# Nanobody mutations against a DksA C4-type domain protein

The site on this DksA C4-type domain-containing protein from Chloroflexota poses a mixed chemical problem. Hydrophobic side chains on a helix and a neighbouring strand lie among acidic and basic residues, so a binder must cover nonpolar surface while accommodating charges of both signs.

Target sequence: MGRWLSAEQVRAVAAVMRLFVEDDLANGVSPTRGLWCDACERVRPAPGFIRYEQRQVCNACATEYEIQRARGLVRSIKEYLTAIRARRNAERP

Starting nanobody (VHH): QVQLVESGGGLVQPGGSLRLSCAASRSISKIKIMGWYRQAPGKERESVASHFRGILTFYADSVKGRFTISRDNAKNTVYLQMNSLKPEDTAVYYCTTIASFLERESWGQGTQVTVSS

The two are predicted to dock like this:
Amino acid sequence: MGRWLSAEQVRAVAAVMRLFVEDDLANGVSPTRGLWCDACERVRPAPGFIRYEQRQVCNACATEYEIQRARGLVRSIKEYLTAIRARRNAERP
Amino acid sequence: QVQLVESGGGLVQPGGSLRLSCAASRSISKIKIMGWYRQAPGKERESVASHFRGILTFYADSVKGRFTISRDNAKNTVYLQMNSLKPEDTAVYYCTTIASFLERESWGQGTQVTVSS
Repeated sequence: MGRWLSAEQVRAVAAVMRLFVEDDLANGVSPTRGLWCDACERVRPAPGFIRYEQRQVCNACATEYEIQRARGLVRSIKEYLTAIRARRNAERP
Repeated sequence: QVQLVESGGGLVQPGGSLRLSCAASRSISKIKIMGWYRQAPGKERESVASHFRGILTFYADSVKGRFTISRDNAKNTVYLQMNSLKPEDTAVYYCTTIASFLERESWGQGTQVTVSS
């Protein structure tokens, strides 16, 4: 069962997630360094990457996950990754 | 890495209350996301409560209105107040935090909560 969040609440979660990017940049993490994102399955800029258990995800995917978790649509990173892989498979040409 | 130690679990009757504590090894004032997860026997771990830097707090639907997450920055401690406990709340409860700089989600060893008559 999911819950509706206002646009303001979604923006608040995204703003918190951007602080990870800002902190990484301030701590010298290079924006040209690439890391593999286990969610979108691409190499993405390193600042703002989050490790959830054994998974690493770029800031954009981590933001989507945290919004979906806040909405109650997923309960864990594993559940999120399962859902997006299922969606990707259903959308294959 | 932040070290986390949970405490406050135990055996309680249905309808009872417990307060879980999570002591952190360093200041929690910079931690952007704090939370509690639980794992019941034979089930996957699930998010119970999350706190986004004092801006937003979210609860799983199954615990909303009964559980309250809070923090005491002076004591570097996060709390989970659990009221009106049900047998379905029986699980190992884990405190989690996410700090900066590609840090892994930090987890404690967990504290057992058992709700049974």

All structures and outcomes here are model predictions, and none has been checked by experiment. Numbering is sequential along each chain and follows no antibody scheme. Every mutation was in the nanobody, and each mutant was built on and compared with the baseline, the best design up to that point.

## Glu103Lys

Glu103Lys, in CDR3, ranked far better and became the baseline. The glutamate had only grazed target Arg51. The lysine packed against target Asp24, formed a salt bridge with it and made a backbone-to-backbone hydrogen bond with Arg51. Binder Ser100 also gained a hydrogen bond to target Asp23, while binder Phe101 left target Val29. Replacing a negative charge with a positive one beside two aspartates probably explains the gain.

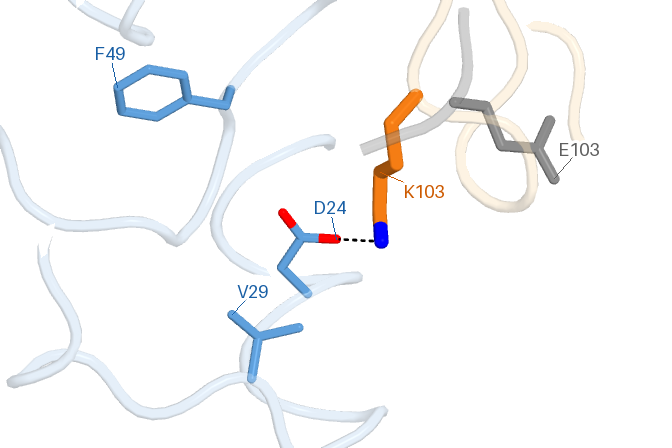
Glu103Lys with target Asp24, Val29 and Phe49, showing the old side chain in gray, the new one in orange and target residues in blue. Each close-up shows one of several predicted models, with close polar atoms joined by dashes; some don't hold up in repeat predictions, and the text doesn't count them.

## Ile55Leu

Ile55Leu, in CDR2, left the ranking about level and was not kept. Both isomers packed against target Ala12, which suggests that this contact was indifferent to where the side chain branched.

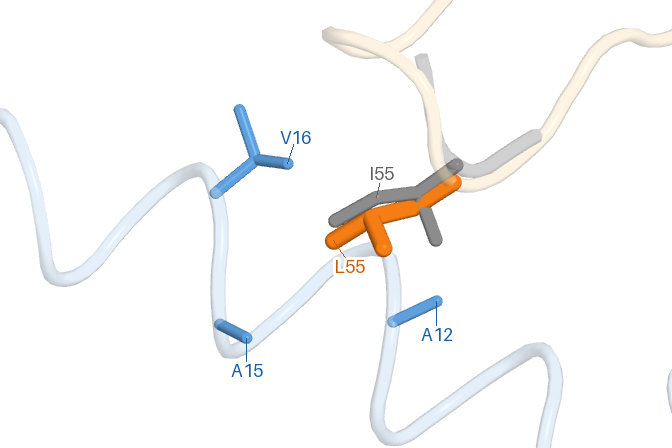
Ile55Leu with target Ala12, Ala15 and Val16.

## Ser50Lys, Phe52Ser, Ser100Gln and Glu105Gln

This mutant was far inferior by the score and was dropped. No reliable binding arrangement emerged, so its contacts could not be read. In the baseline, binder Ser50 had hydrogen-bonded to target Arg69, and Phe52 had covered target Val13, Val16 and Glu66. Putting lysine near an arginine and removing that ring are plausible causes, although the CDR3 changes cannot be separated from them.

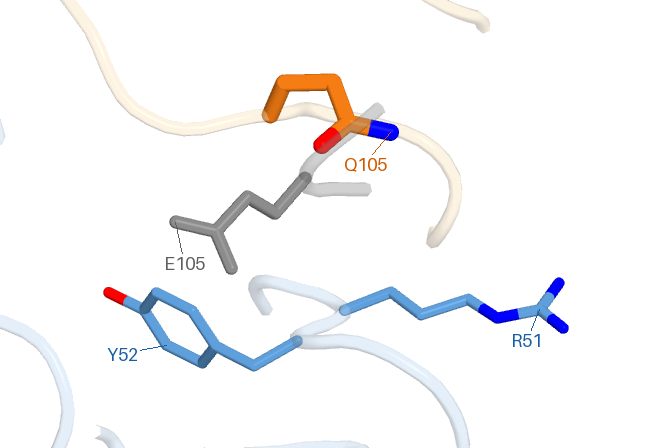
Glu105Gln with target Arg51 and Tyr52.

## Phe52Tyr, Ile55Leu and Phe58Ile

These CDR2 mutations were together predicted to tighten binding, and all entered the baseline. Binder Tyr52 preserved the ring's packing and added hydrogen bonds to target Arg69 and to the side chain and backbone of Glu66. Leu55 stayed on target Ala12, while position 58 moved from target Ala70 to Arg3. In the framework, Tyr37 switched its hydrogen bond from target Tyr65 to Arg69.

A hydroxyl suits a ring lying where nonpolar surface meets charged residues, making tyrosine an attractive explanation, but it was never tested alone.

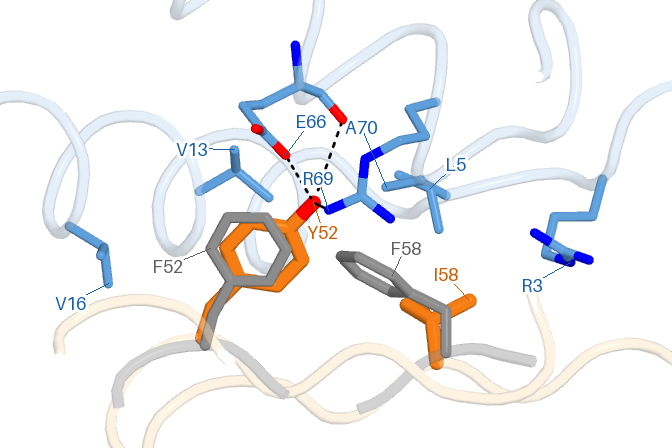
Phe52Tyr and Phe58Ile with target Arg3, Val13, Val16, Glu66, Arg69 and Ala70.

## Lys32Arg

Lys32Arg, in CDR1, made little difference to the ranking and was set aside. The lysine had packed on target Leu19 and Phe20 and paired with Asp23. In a shifted pose, the arginine kept Phe20 and paired with Asp24, leaving Asp23 to binder Arg53. Binder Ile33 and Tyr52 lost some contacts, so gains and losses may have cancelled.

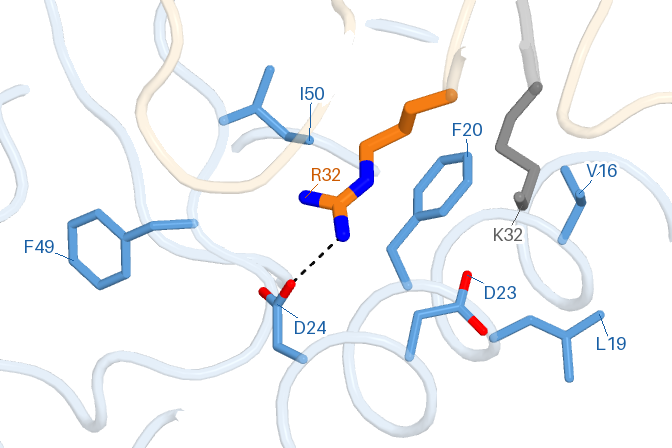
Lys32Arg with target Leu19, Phe20, Asp23 and Asp24.

## Glu105Gln

Glu105Gln, in CDR3, was computed to be roughly neutral, and the baseline stood. Either residue packed on target Tyr52 and made a backbone-to-backbone hydrogen bond with target Arg51. Neither interaction needs a negative charge.

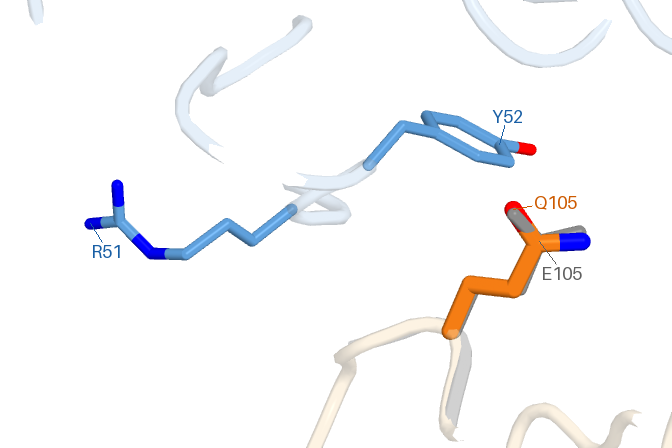
Glu105Gln beside target Arg51 and Tyr52.

## Lys32Arg, Leu55Pro, Ile98Gln and Ser100Asp

This combination was predicted to bind far more weakly and was discarded. Binder Ile98, in CDR3, had packed among target Phe20, Ile50 and Tyr52, whereas the polar glutamine merely brushed Arg51. Pro55 lost target Ala12, and Asp100 lost the serine's hydrogen bond to target Asp23, perhaps through repulsion. The pose shifted, with Arg32 again pairing with target Asp24. Since Lys32Arg alone had been neutral, the other changes are the likelier causes.

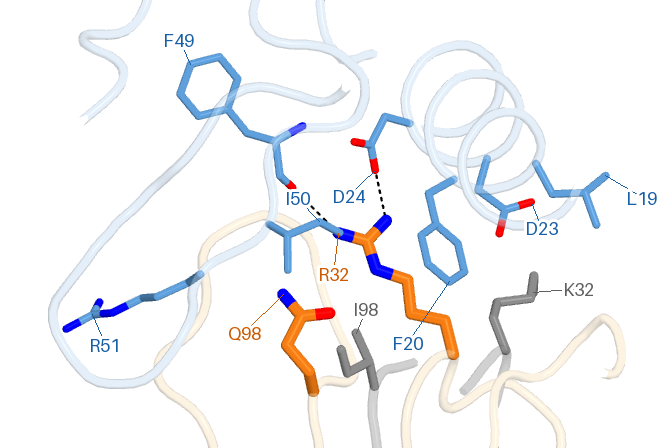
Lys32Arg and Ile98Gln with target Phe20, Asp23, Asp24, Ile50 and Arg51.

## Arg104Met

Arg104Met, in CDR3, ranked worse and was not adopted. The arginine had packed against target Arg51 despite their like charges. Methionine kept the packing without the repulsion, and framework contacts were gained, so the contacts do not explain the decline. Removing an apparent charge conflict was no guarantee of improvement.

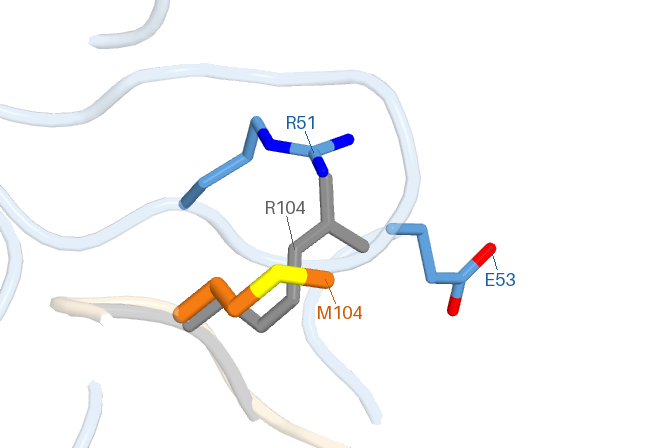
Arg104Met with target Arg51 and Glu53.

## Leu56Ala

Leu56Ala, in CDR2, scored about the same as the baseline, which was retained. Leucine had packed on target Gln9, while alanine only skimmed Gln9 and Ala12. Binder Tyr52 also lost its hydrogen bond to the target Glu66 backbone. The leucine's bulk apparently contributed little.

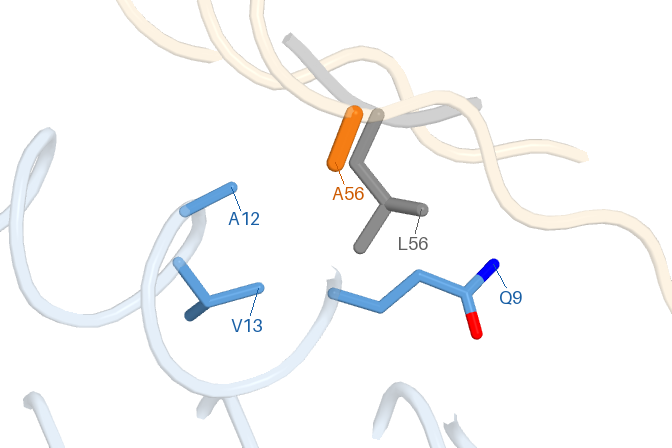
Leu56Ala with target Gln9, Ala12 and Val13.

## Lys32Arg, Leu55Ile, Ala99Glu and Glu105Gln

Together these were computed to be unfavorable and were left behind. Each new residue kept its predecessor's contacts, with Glu99 in CDR3 hardly reaching target Phe20. Binder Lys103 gained packing on target Phe20 and Ile50, but hydrogen bonds from Tyr52 to the target Glu66 backbone and from Ser100 to target Asp23 disappeared. Ala99Glu is a suspect because the other exchanges had been neutral individually, but it was not isolated.

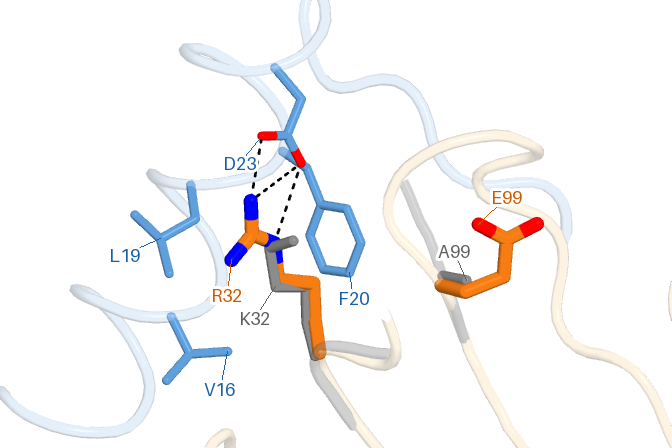
Lys32Arg and Ala99Glu with target Val16, Leu19, Phe20 and Asp23.

## Leu55Asn, Ile98Trp and Arg104Glu

This triple mutant ranked far worse and was rejected. Asn55 lost target Ala12. Trp98 kept target Ile50 and Tyr52 but lost Phe20, suggesting that a large ring fitted poorly there. Glu104 packed on target Arg51 without forming the salt bridge that opposite charges might promise. New framework salt bridges to target Arg75 and Lys78 did not compensate.

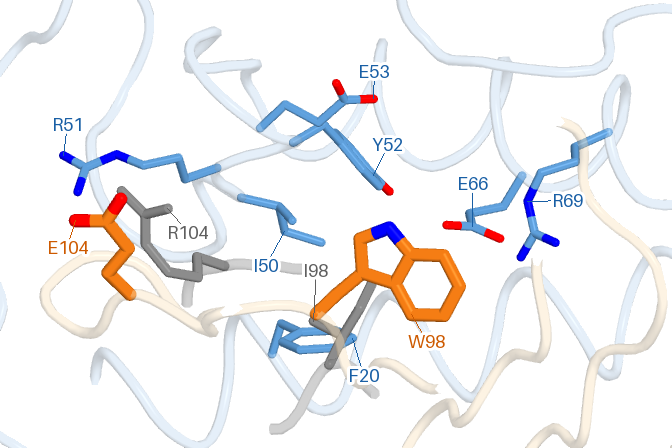
Ile98Trp and Arg104Glu with target Phe20, Ile50, Arg51 and Tyr52.

## Ile33Val, Arg53Pro, Ser100Gly and Arg104Leu

These mutations were expected to hurt greatly, and none was kept. Val33, in CDR1, held target Phe20 but no longer reached Glu66. Pro53, in CDR2, gave up target Val16 and Leu19, Gly100 lost target Asp23, and Leu104 lost target Arg51. Contacts thinned in all three loops, and proline and glycine may also have altered loop shape.

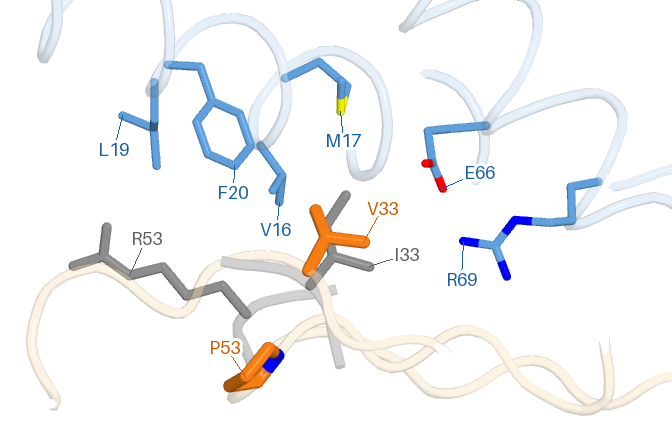
Ile33Val and Arg53Pro with target Val16, Leu19, Phe20 and Glu66.

## Lys32Arg, Arg53Ala, Ala99Asp and Glu105Gln

This mutant was superior by the score and became the baseline. Arg32 and Gln105 preserved the earlier contacts, Ala53 kept target Val16 but released Leu19, and Asp99 scarcely touched target Phe20. Binder Lys103 gained packing on target Phe20 and Ile50, while Ser100 lost its hydrogen bond to target Asp23.

Those last changes had also appeared in the unfavorable mutant containing Ala99Glu, so they do not explain the gain. Arg53Ala, Ala99Asp or their combination may be responsible.

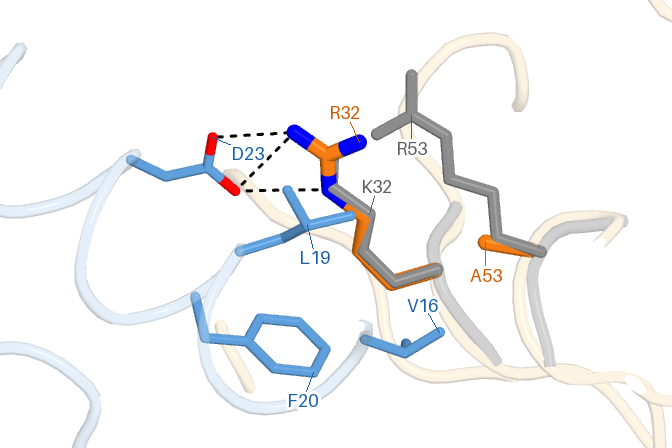
Lys32Arg and Arg53Ala with target Val16, Leu19, Phe20 and Asp23.

## Ile33Ala, Ser50Asp, Tyr52Trp and Leu55Gly

This set was predicted to bind more weakly and was not carried forward. Asp50 turned a hydrogen bond with target Arg69 into a salt bridge, and Trp52 extended the ring's packing to target Met17. However, the tyrosine's hydrogen bonds vanished, Ala33 lost target Phe20 and Glu66, and Gly55 lost target Val16, where the leucine had come to rest. These losses probably outweighed the additions.

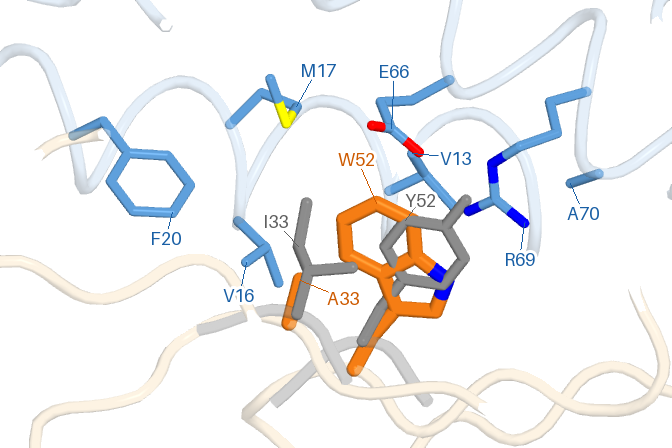
Tyr52Trp and Ile33Ala with target Val13, Val16, Met17, Phe20, Glu66 and Arg69.

## Ile98Val, Asp99Thr and Arg104Val

These CDR3 mutations were inferior by the score and were dropped. The shorter Val98 retained target Phe20 and Ile50 but lost target Tyr52, and binder Lys103 came away from Ile50. Thr99 remained marginal, and Val104 still packed on target Arg51. Looser hydrophobic packing is one possible cause, and replacing Arg104 is another.

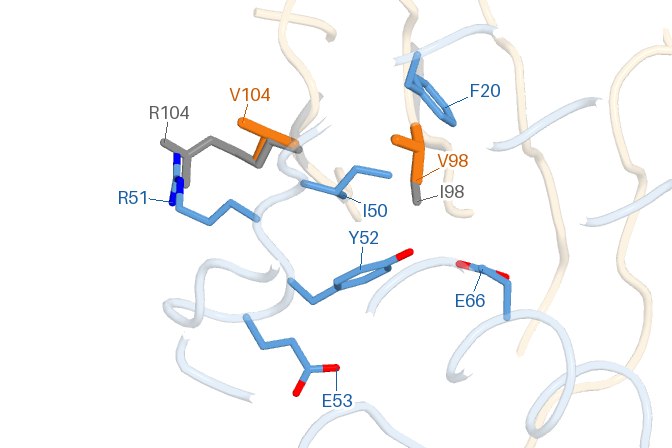
Ile98Val and Arg104Val with target Phe20, Ile50, Arg51 and Tyr52.

## Gln105Glu

The reversion Gln105Glu was essentially neutral, so glutamine stayed. The backbone bond to target Arg51 and the packing on target Tyr52 persisted. The restored charge lay near target Glu66 with no evident penalty.

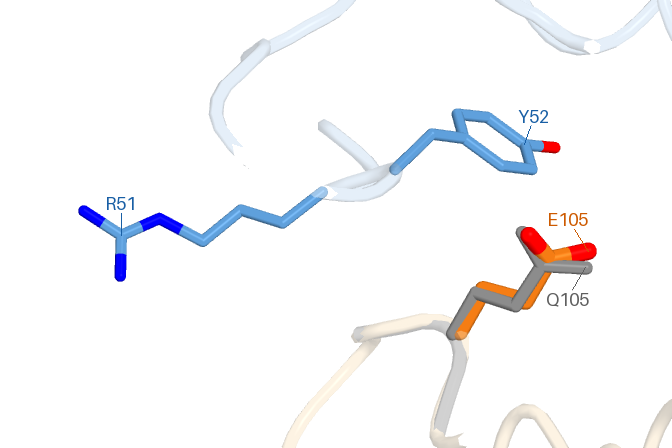
Gln105Glu with target Arg51 and Tyr52.

## Asp99Pro

Asp99Pro was expected to hurt and was not kept. Both residues made only glancing contact with target Phe20, so the contacts offer no explanation. Proline restricts the backbone and lacks an amide hydrogen, which may have disturbed CDR3.

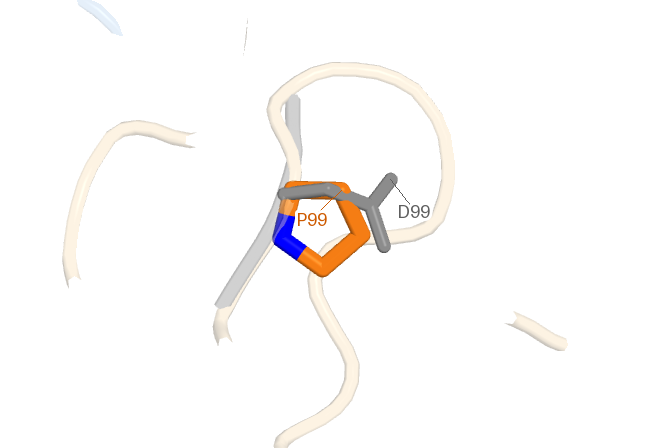
Asp99Pro, with no target residue near enough to be drawn.

## Gln105Asp

Gln105Asp ranked about even and did not replace the baseline. Aspartate retained the contacts with target Arg51 and Tyr52 and added a hydrogen bond to the backbone of target Glu53, while approaching that residue's like charge. Binder Arg45 gained a salt bridge to Glu53. As with glutamate and glutamine, the shared backbone bond seemed to matter more than side-chain charge.

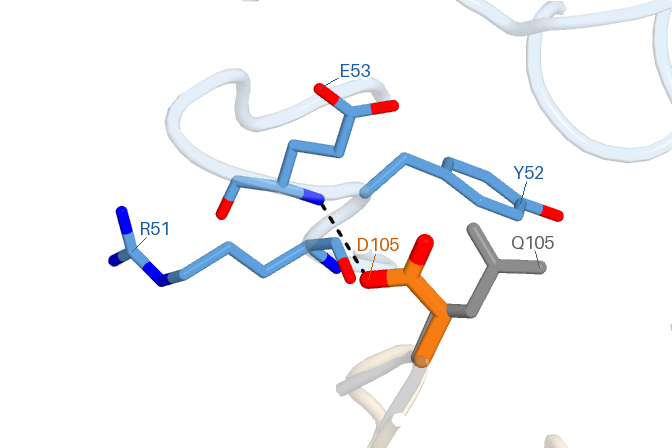
Gln105Asp with target Arg51, Tyr52 and Glu53.

## The resulting design and what the target wants

The best design carried Lys32Arg, Phe52Tyr, Arg53Ala, Ile55Leu, Phe58Ile, Ala99Asp, Glu103Lys and Glu105Gln. It ranked far better than the starting nanobody, and its interface was predicted with confidence.

Final sequence: QVQLVESGGGLVQPGGSLRLSCAASRSISKIRIMGWYRQAPGKERESVASHYAGLLTIYADSVKGRFTISRDNAKNTVYLQMNSLKPEDTAVYYCTTIDSFLKRQSWGQGTQVTVSS

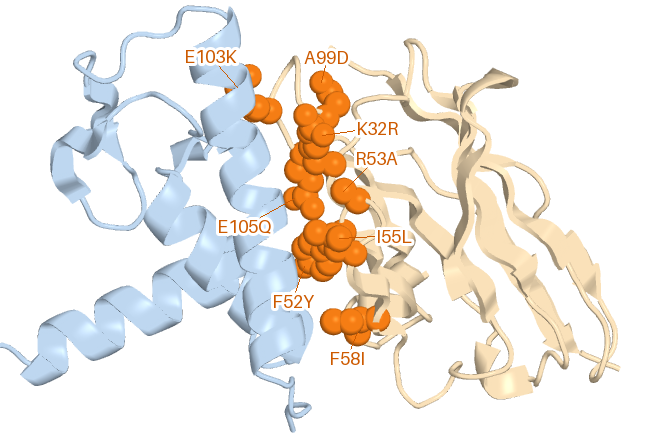
The whole final complex, with the target in pale blue, the binder in pale orange and side chains that differ from the start as orange spheres.

The predictions favor positive charge facing target Asp23 and Asp24. Lysine at binder position 103 had the clearest support, and either lysine or arginine served at 32. They also favor isoleucine at 33 and 98 around target Phe20, and tyrosine at 52, covering target Val13 and Val16 while bonding to Glu66 and Arg69. Leucine or isoleucine suited 55, and serine at 50 and 100 met target Arg69 and Asp23. The evidence for these packing and serine positions came mostly from combined mutations.

Along the target strand, the predictions favor backbone bonds from binder 103 and 105 to Arg51, with glutamate, glutamine or aspartate acceptable at 105. Long side chains appeared dispensable at 53 and 56. They argue against proline at 99 and against replacing Arg104, despite its like-charged neighbour. More tentatively, they disfavor changing the size or polarity of Ile98, shortening Ile33, and putting polar residues, glycine or proline at 55.